# Antibody substitutions against a HicB-like antitoxin

The target was a bacterial HicB-like antitoxin domain-containing protein.

Target sequence: MAAKKIATQRYNIIYRPEPEGGFTVLVPSLPGCITWGKTLPEAKKMAIEAIRLYIETLQEAGEAAPQDAEVLASSVDVPVVSNKNNRKPALSHA

Starting Fv, numbered sequentially along each chain: VH: EVQLQESGPGLVKPGGSLSLSCAASGFDFGHYSMSWVRQTPERGLEWVAYISHDGRESYAPSTVKGRFTVSRDNAKNTLYLQMNSLTSEDTAVYYCAASALGFPSGLKYWGQGTLVTVSS VL: DIQMTQSPASLSASVGDRVTITCRASENVRVWLAWYQQKPGKSPKLLVYNARRLAEGVPSRFSGSGSGTDFSLTISSLQPEDFATYYCQHYYDFPYTFGSGTKLEIK

All structures and binding outcomes here are computed predictions, with no affinity measurements behind them.

## 1. VH L101N and VL R53D

Relative to the starting design, VH L101N with VL R53D lowered predicted affinity. The pair made CDR-H3 more polar and reversed a charge in CDR-L2. Neither design could be placed reliably on the target, so contacts offered no explanation.

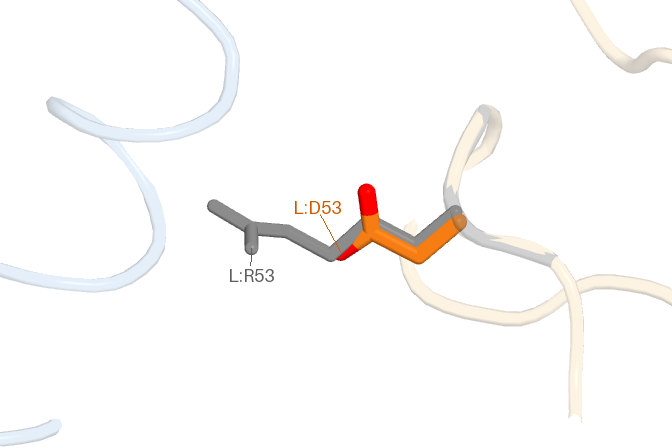
VL R53D, with the old binder laid onto the new pose, the old side chain gray and the new orange; no target residue, otherwise blue, is close enough to draw. Only one of the repeated predictions is pictured each time, with dashes for its possible hydrogen bonds; the text counts only contacts that most of the models share.

## 2. VH D54W

When the binder took on VH D54W, the result was a predicted loss of binding. A bulky aromatic replaced a small acid in CDR-H2, but the binding mode remained unresolved.

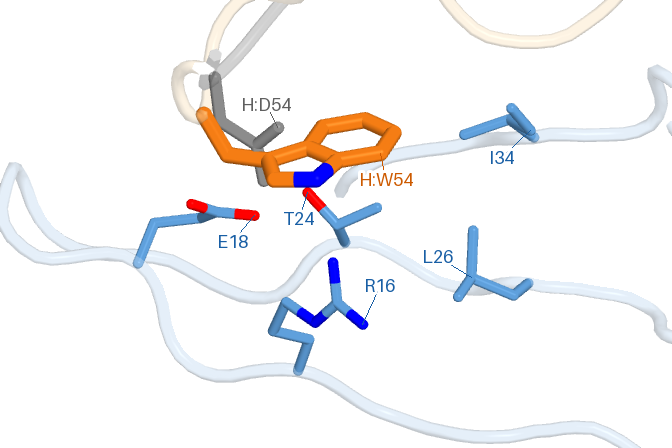
VH D54W with target R16, E18, T24, L26 and I34.

## 3. VH G102W and VL R52E

VH G102W with VL R52E was annotated as a probably worse binder in the model. Without a dependable structure, added bulk in CDR-H3 could not be separated from charge reversal in CDR-L2.

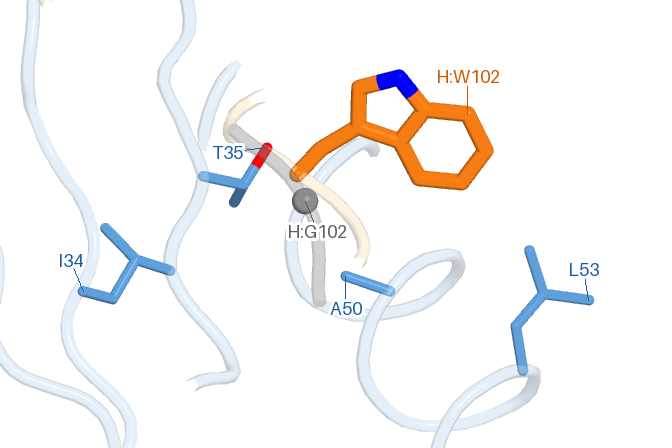
VH G102W with target I34, T35, A50 and L53.

## 4. VH G102S

The prediction flagged VH G102S as probably looser than the parent sequence. Even a small polar side chain was disfavored here, though the placement stayed uncertain.

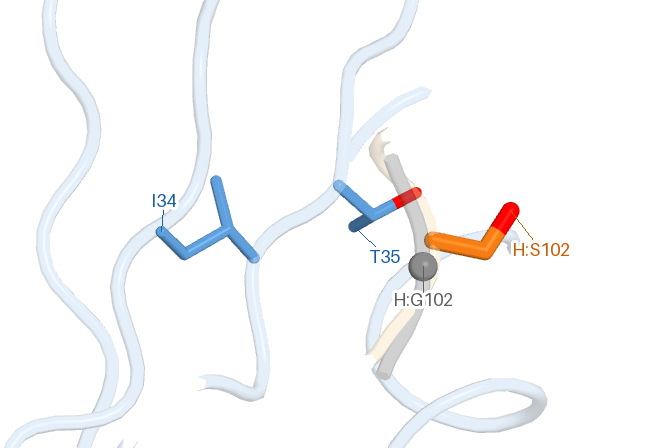
VH G102S with target I34 and T35.

## 5. VH G102A

For VH G102A, the prediction was, in short, likely worse binding. No reliable complex emerged, but a penalty for a mere methyl group suggested that the loop needed glycine's compactness or backbone freedom.

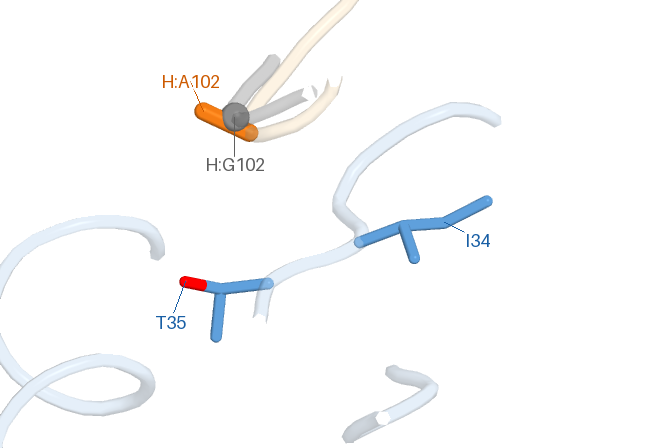
VH G102A with target I34 and T35.

## 6. VL W32Y and Y92R

Against the parent sequence, still the starting design, VL W32Y with Y92R reduced predicted affinity. CDR-L1 received a smaller ring and CDR-L3 a positive charge. Again, no trustworthy contacts were available.

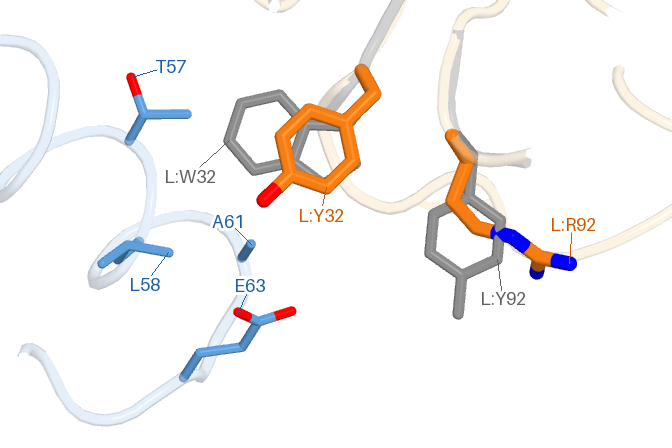
VL W32Y and Y92R, with the old binder laid onto the new pose, beside target T57, L58, A61 and E63.

## 7. VH S33R

Introducing VH S33R brought a predicted improvement in binding. A well-defined complex appeared, in which this CDR-H1 arginine hydrogen-bonded to the backbone of target loop residue G32. Its long side chain plausibly reached a carbonyl that serine could not. The variant became the parent sequence.

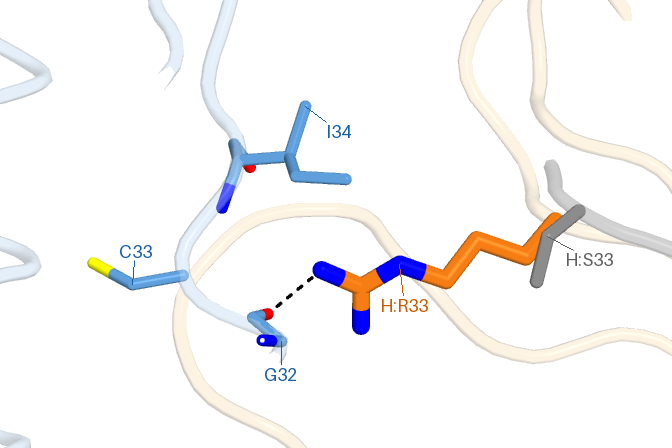
VH S33R with target G32, C33 and I34.

## 8. VH R33E and VL W32F

The model marked VH R33E with VL W32F as probably a worse binder. Previously, VH R33 had bonded to target G32 and VL W32 had rested against target Y54 and L58; now the complex lost its definition. Glutamate cannot normally donate a hydrogen bond, and phenylalanine offers less surface, so either substitution could have been responsible.

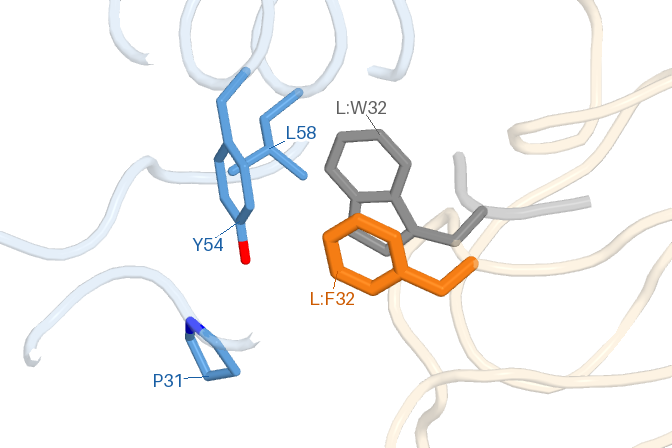
VL W32F with target P31, Y54 and L58.

## 9. VH L101T and F103N

VH L101T with F103N was predicted to be probably indistinguishable from the parent sequence. VH L101 had lain against target I34 and T35, whereas threonine only grazed I34 and W36. At VH 103, asparagine gave up phenylalanine's contact with target L53, kept Y54 and hydrogen-bonded to the A50 backbone. VL R53 also lost its hydrogen bond to target T57. Gains and losses may have balanced, and the pair was not retained.

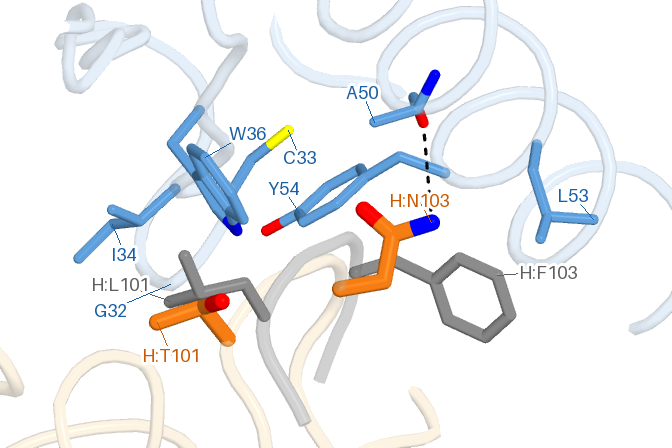
VH F103N and L101T with target G32, C33, I34, W36, A50, L53 and Y54.

## 10. VH F103P

The verdict on VH F103P was likely better predicted binding. Proline preserved phenylalanine's contacts with target L53 and Y54 and added A50 on the same helix. A nonaromatic side chain may have fitted this surface more closely. The substitution was carried forward.

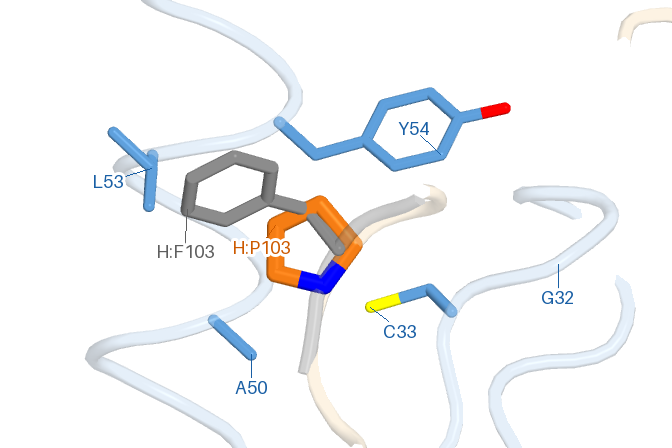
VH F103P with target G32, C33, A50, L53 and Y54.

## 11. VH G102M and VL N28Y

Compared with the parent sequence, VH G102M with VL N28Y sharply lowered predicted affinity. Methionine contacted target C33, I34 and A50, but glycine's main-chain hydrogen bond with I34 vanished. VH P103 lost target A50 and Y54, and VL S67 lost its bond to the target A61 backbone.

VL Y28 packed and hydrogen-bonded against target E63, which asparagine had only brushed, and VL N50 gained contact with target T57. Methionine may have pried CDR-H3 away from the target, consistent with the earlier glycine replacements, although this variant did not isolate it.

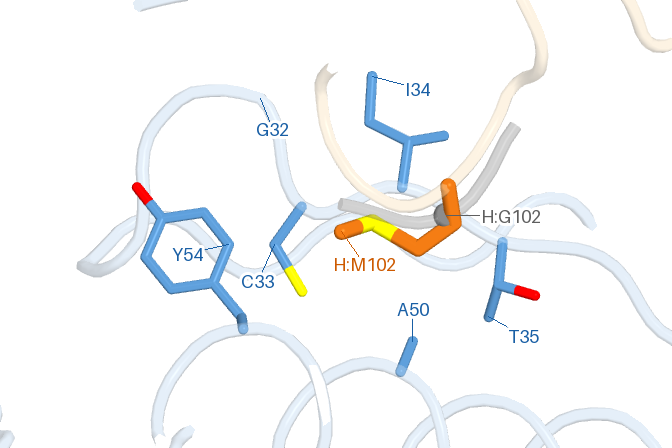
VH G102M with target G32, C33, I34, T35, A50 and Y54.

## 12. VL R30I

Adopting VL R30I produced essentially no change in predicted binding. Both side chains lay against target E63, suggesting that this CDR-L1 position did not need a charge. Contacts lapsed between VH H31 and target W36, VL W32 and target L58, and VL S67 and target A61, without an evident penalty. Arginine was kept.

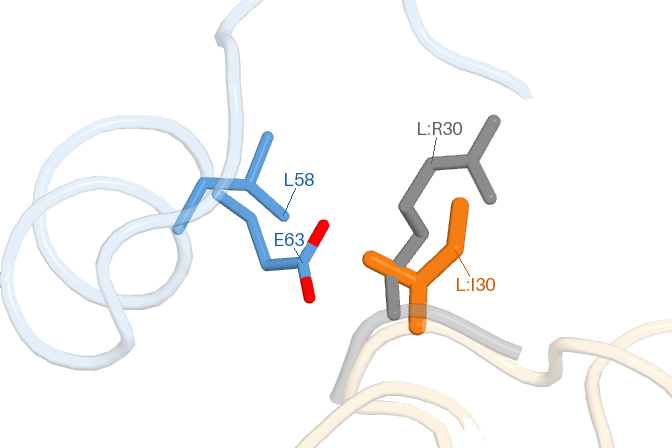
VL R30I with target L58 and E63.

## 13. VL W32L

VL W32L was classed as a much worse binder in the prediction. Tryptophan had covered target Y54 and L58, while leucine made only glancing contact with P31 and Y54. Hydrophobicity alone seemed insufficient: the broad indole was probably needed to span the helix surface.

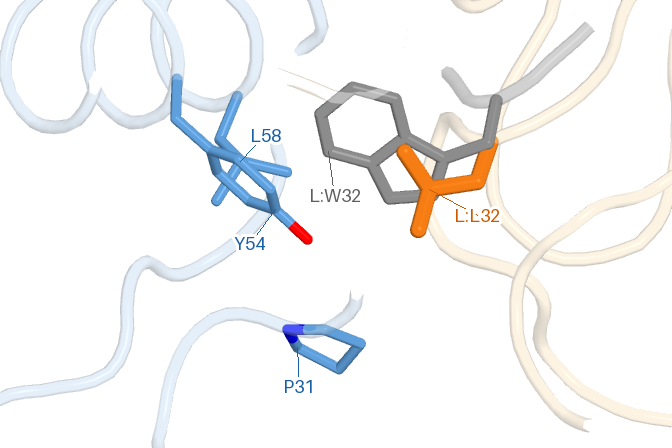
VL W32L with target P31, Y54 and L58.

## 14. VH L101Y

The model flagged VH L101Y as far looser than the parent sequence. Leucine's packing against target I34 and T35 dwindled to marginal contact, and VH H31 lost its hydrogen bond to target W36. A new salt bridge between VH E57 and target R16 did not compensate. Since threonine's light contact had been tolerated in a pair, the large, rigid ring was probably itself a poor fit.

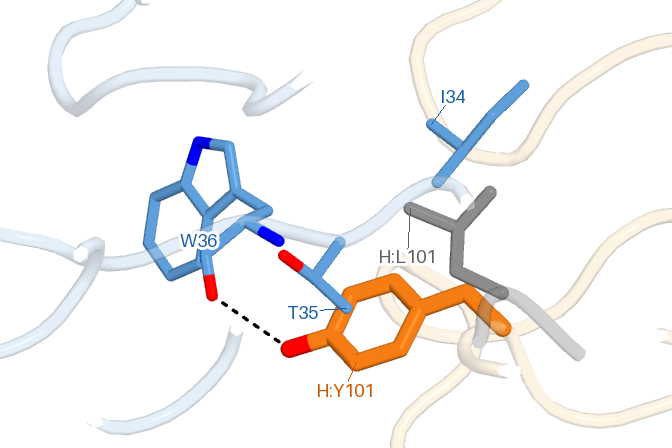
VH L101Y with target I34, T35 and W36.

## 15. VL N50L and R53Y

For VL N50L with R53Y, the prediction came down to likely no change. Leucine packed against target L53, where asparagine had only skimmed T57. Tyrosine lay against target L53 and T57 and hydrogen-bonded to T57 and E60, replacing arginine's T57 hydrogen bond and E60 salt bridge. VL R52 took over that bridge while losing contact with target A61. CDR-L2 apparently had comparable ways to engage the helix, and the parent sequence stood.

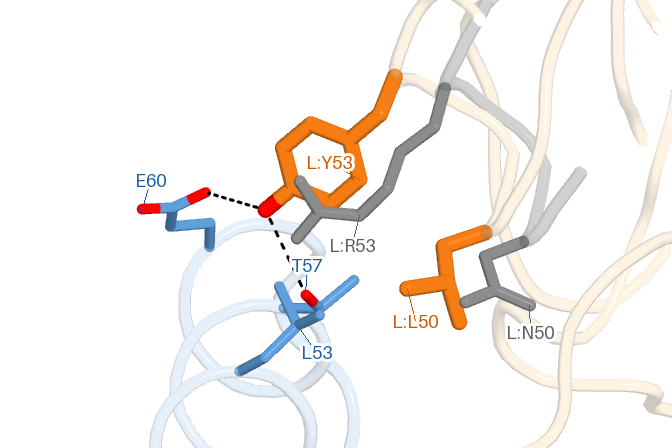
VL R53Y and N50L with target L53, T57 and E60.

## 16. VH D54S and P103I

With the parent sequence as baseline, VH D54S with P103I raised predicted affinity. Isoleucine retained proline's contacts with target A50, L53 and Y54, and VL R53 gained packing against target T57. Serine surrendered aspartate's salt bridge to target R16 and only brushed R16 and E18, but VH E57 now paired with R16, and VH R56 with target E18. VH H31 and H53 lost hydrogen bonds to target W36 and E18, respectively.

Rearranged charge pairs, a better aliphatic fit, or both could explain the gain. Both substitutions were retained.

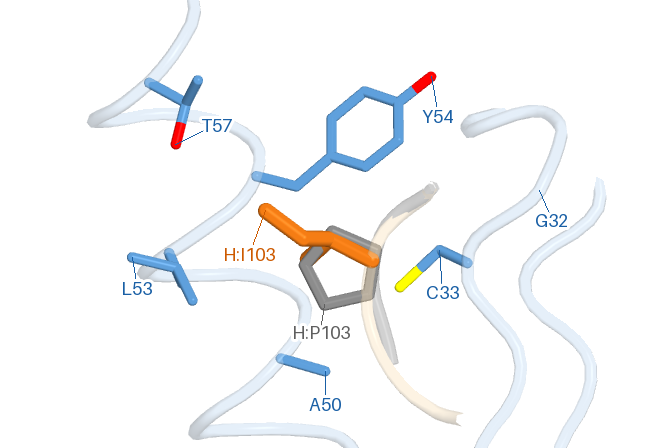
VH P103I with target G32, C33, A50, L53, Y54 and T57.

## What the predictions favored

The best design differed from the start by VH S33R, D54S and F103I, and was predicted to bind far better.

Final sequence: VH: EVQLQESGPGLVKPGGSLSLSCAASGFDFGHYRMSWVRQTPERGLEWVAYISHSGRESYAPSTVKGRFTVSRDNAKNTLYLQMNSLTSEDTAVYYCAASALGIPSGLKYWGQGTLVTVSS VL: DIQMTQSPASLSASVGDRVTITCRASENVRVWLAWYQQKPGKSPKLLVYNARRLAEGVPSRFSGSGSGTDFSLTISSLQPEDFATYYCQHYYDFPYTFGSGTKLEIK

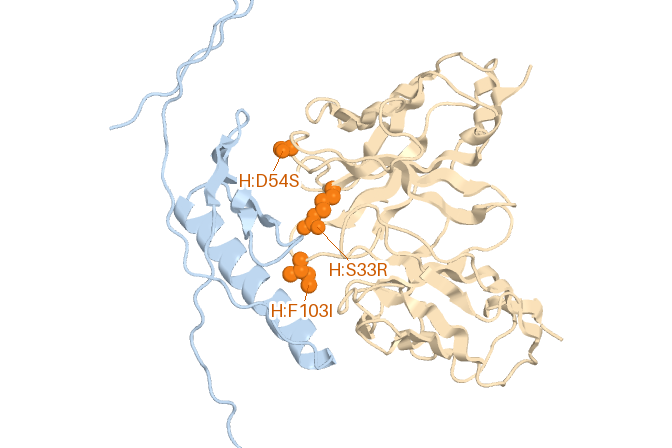
The final complex, with the target pale blue, the binder pale orange and side chains differing from the start as orange spheres.

The predictions favored a long hydrogen-bond donor, arginine, at VH 33 for the target G32 backbone. In CDR-H3 they favored leucine at VH 101 against target I34 and T35, glycine at VH 102 for main-chain pairing with I34, and an aliphatic residue at VH 103 against A50, L53 and Y54. Tryptophan at VL 32 covered target Y54 and L58.

Around this core, VH R56 and E57 complemented target E18 and R16 beside a small serine at VH 54, while VL R53 engaged target T57 and E60. VL 30, 50 and 53 tolerated some variation. The changes to avoid, by these predictions, were any side chain at VH 102, a bulky aromatic at VH 54 or 101, and a smaller residue at VL 32.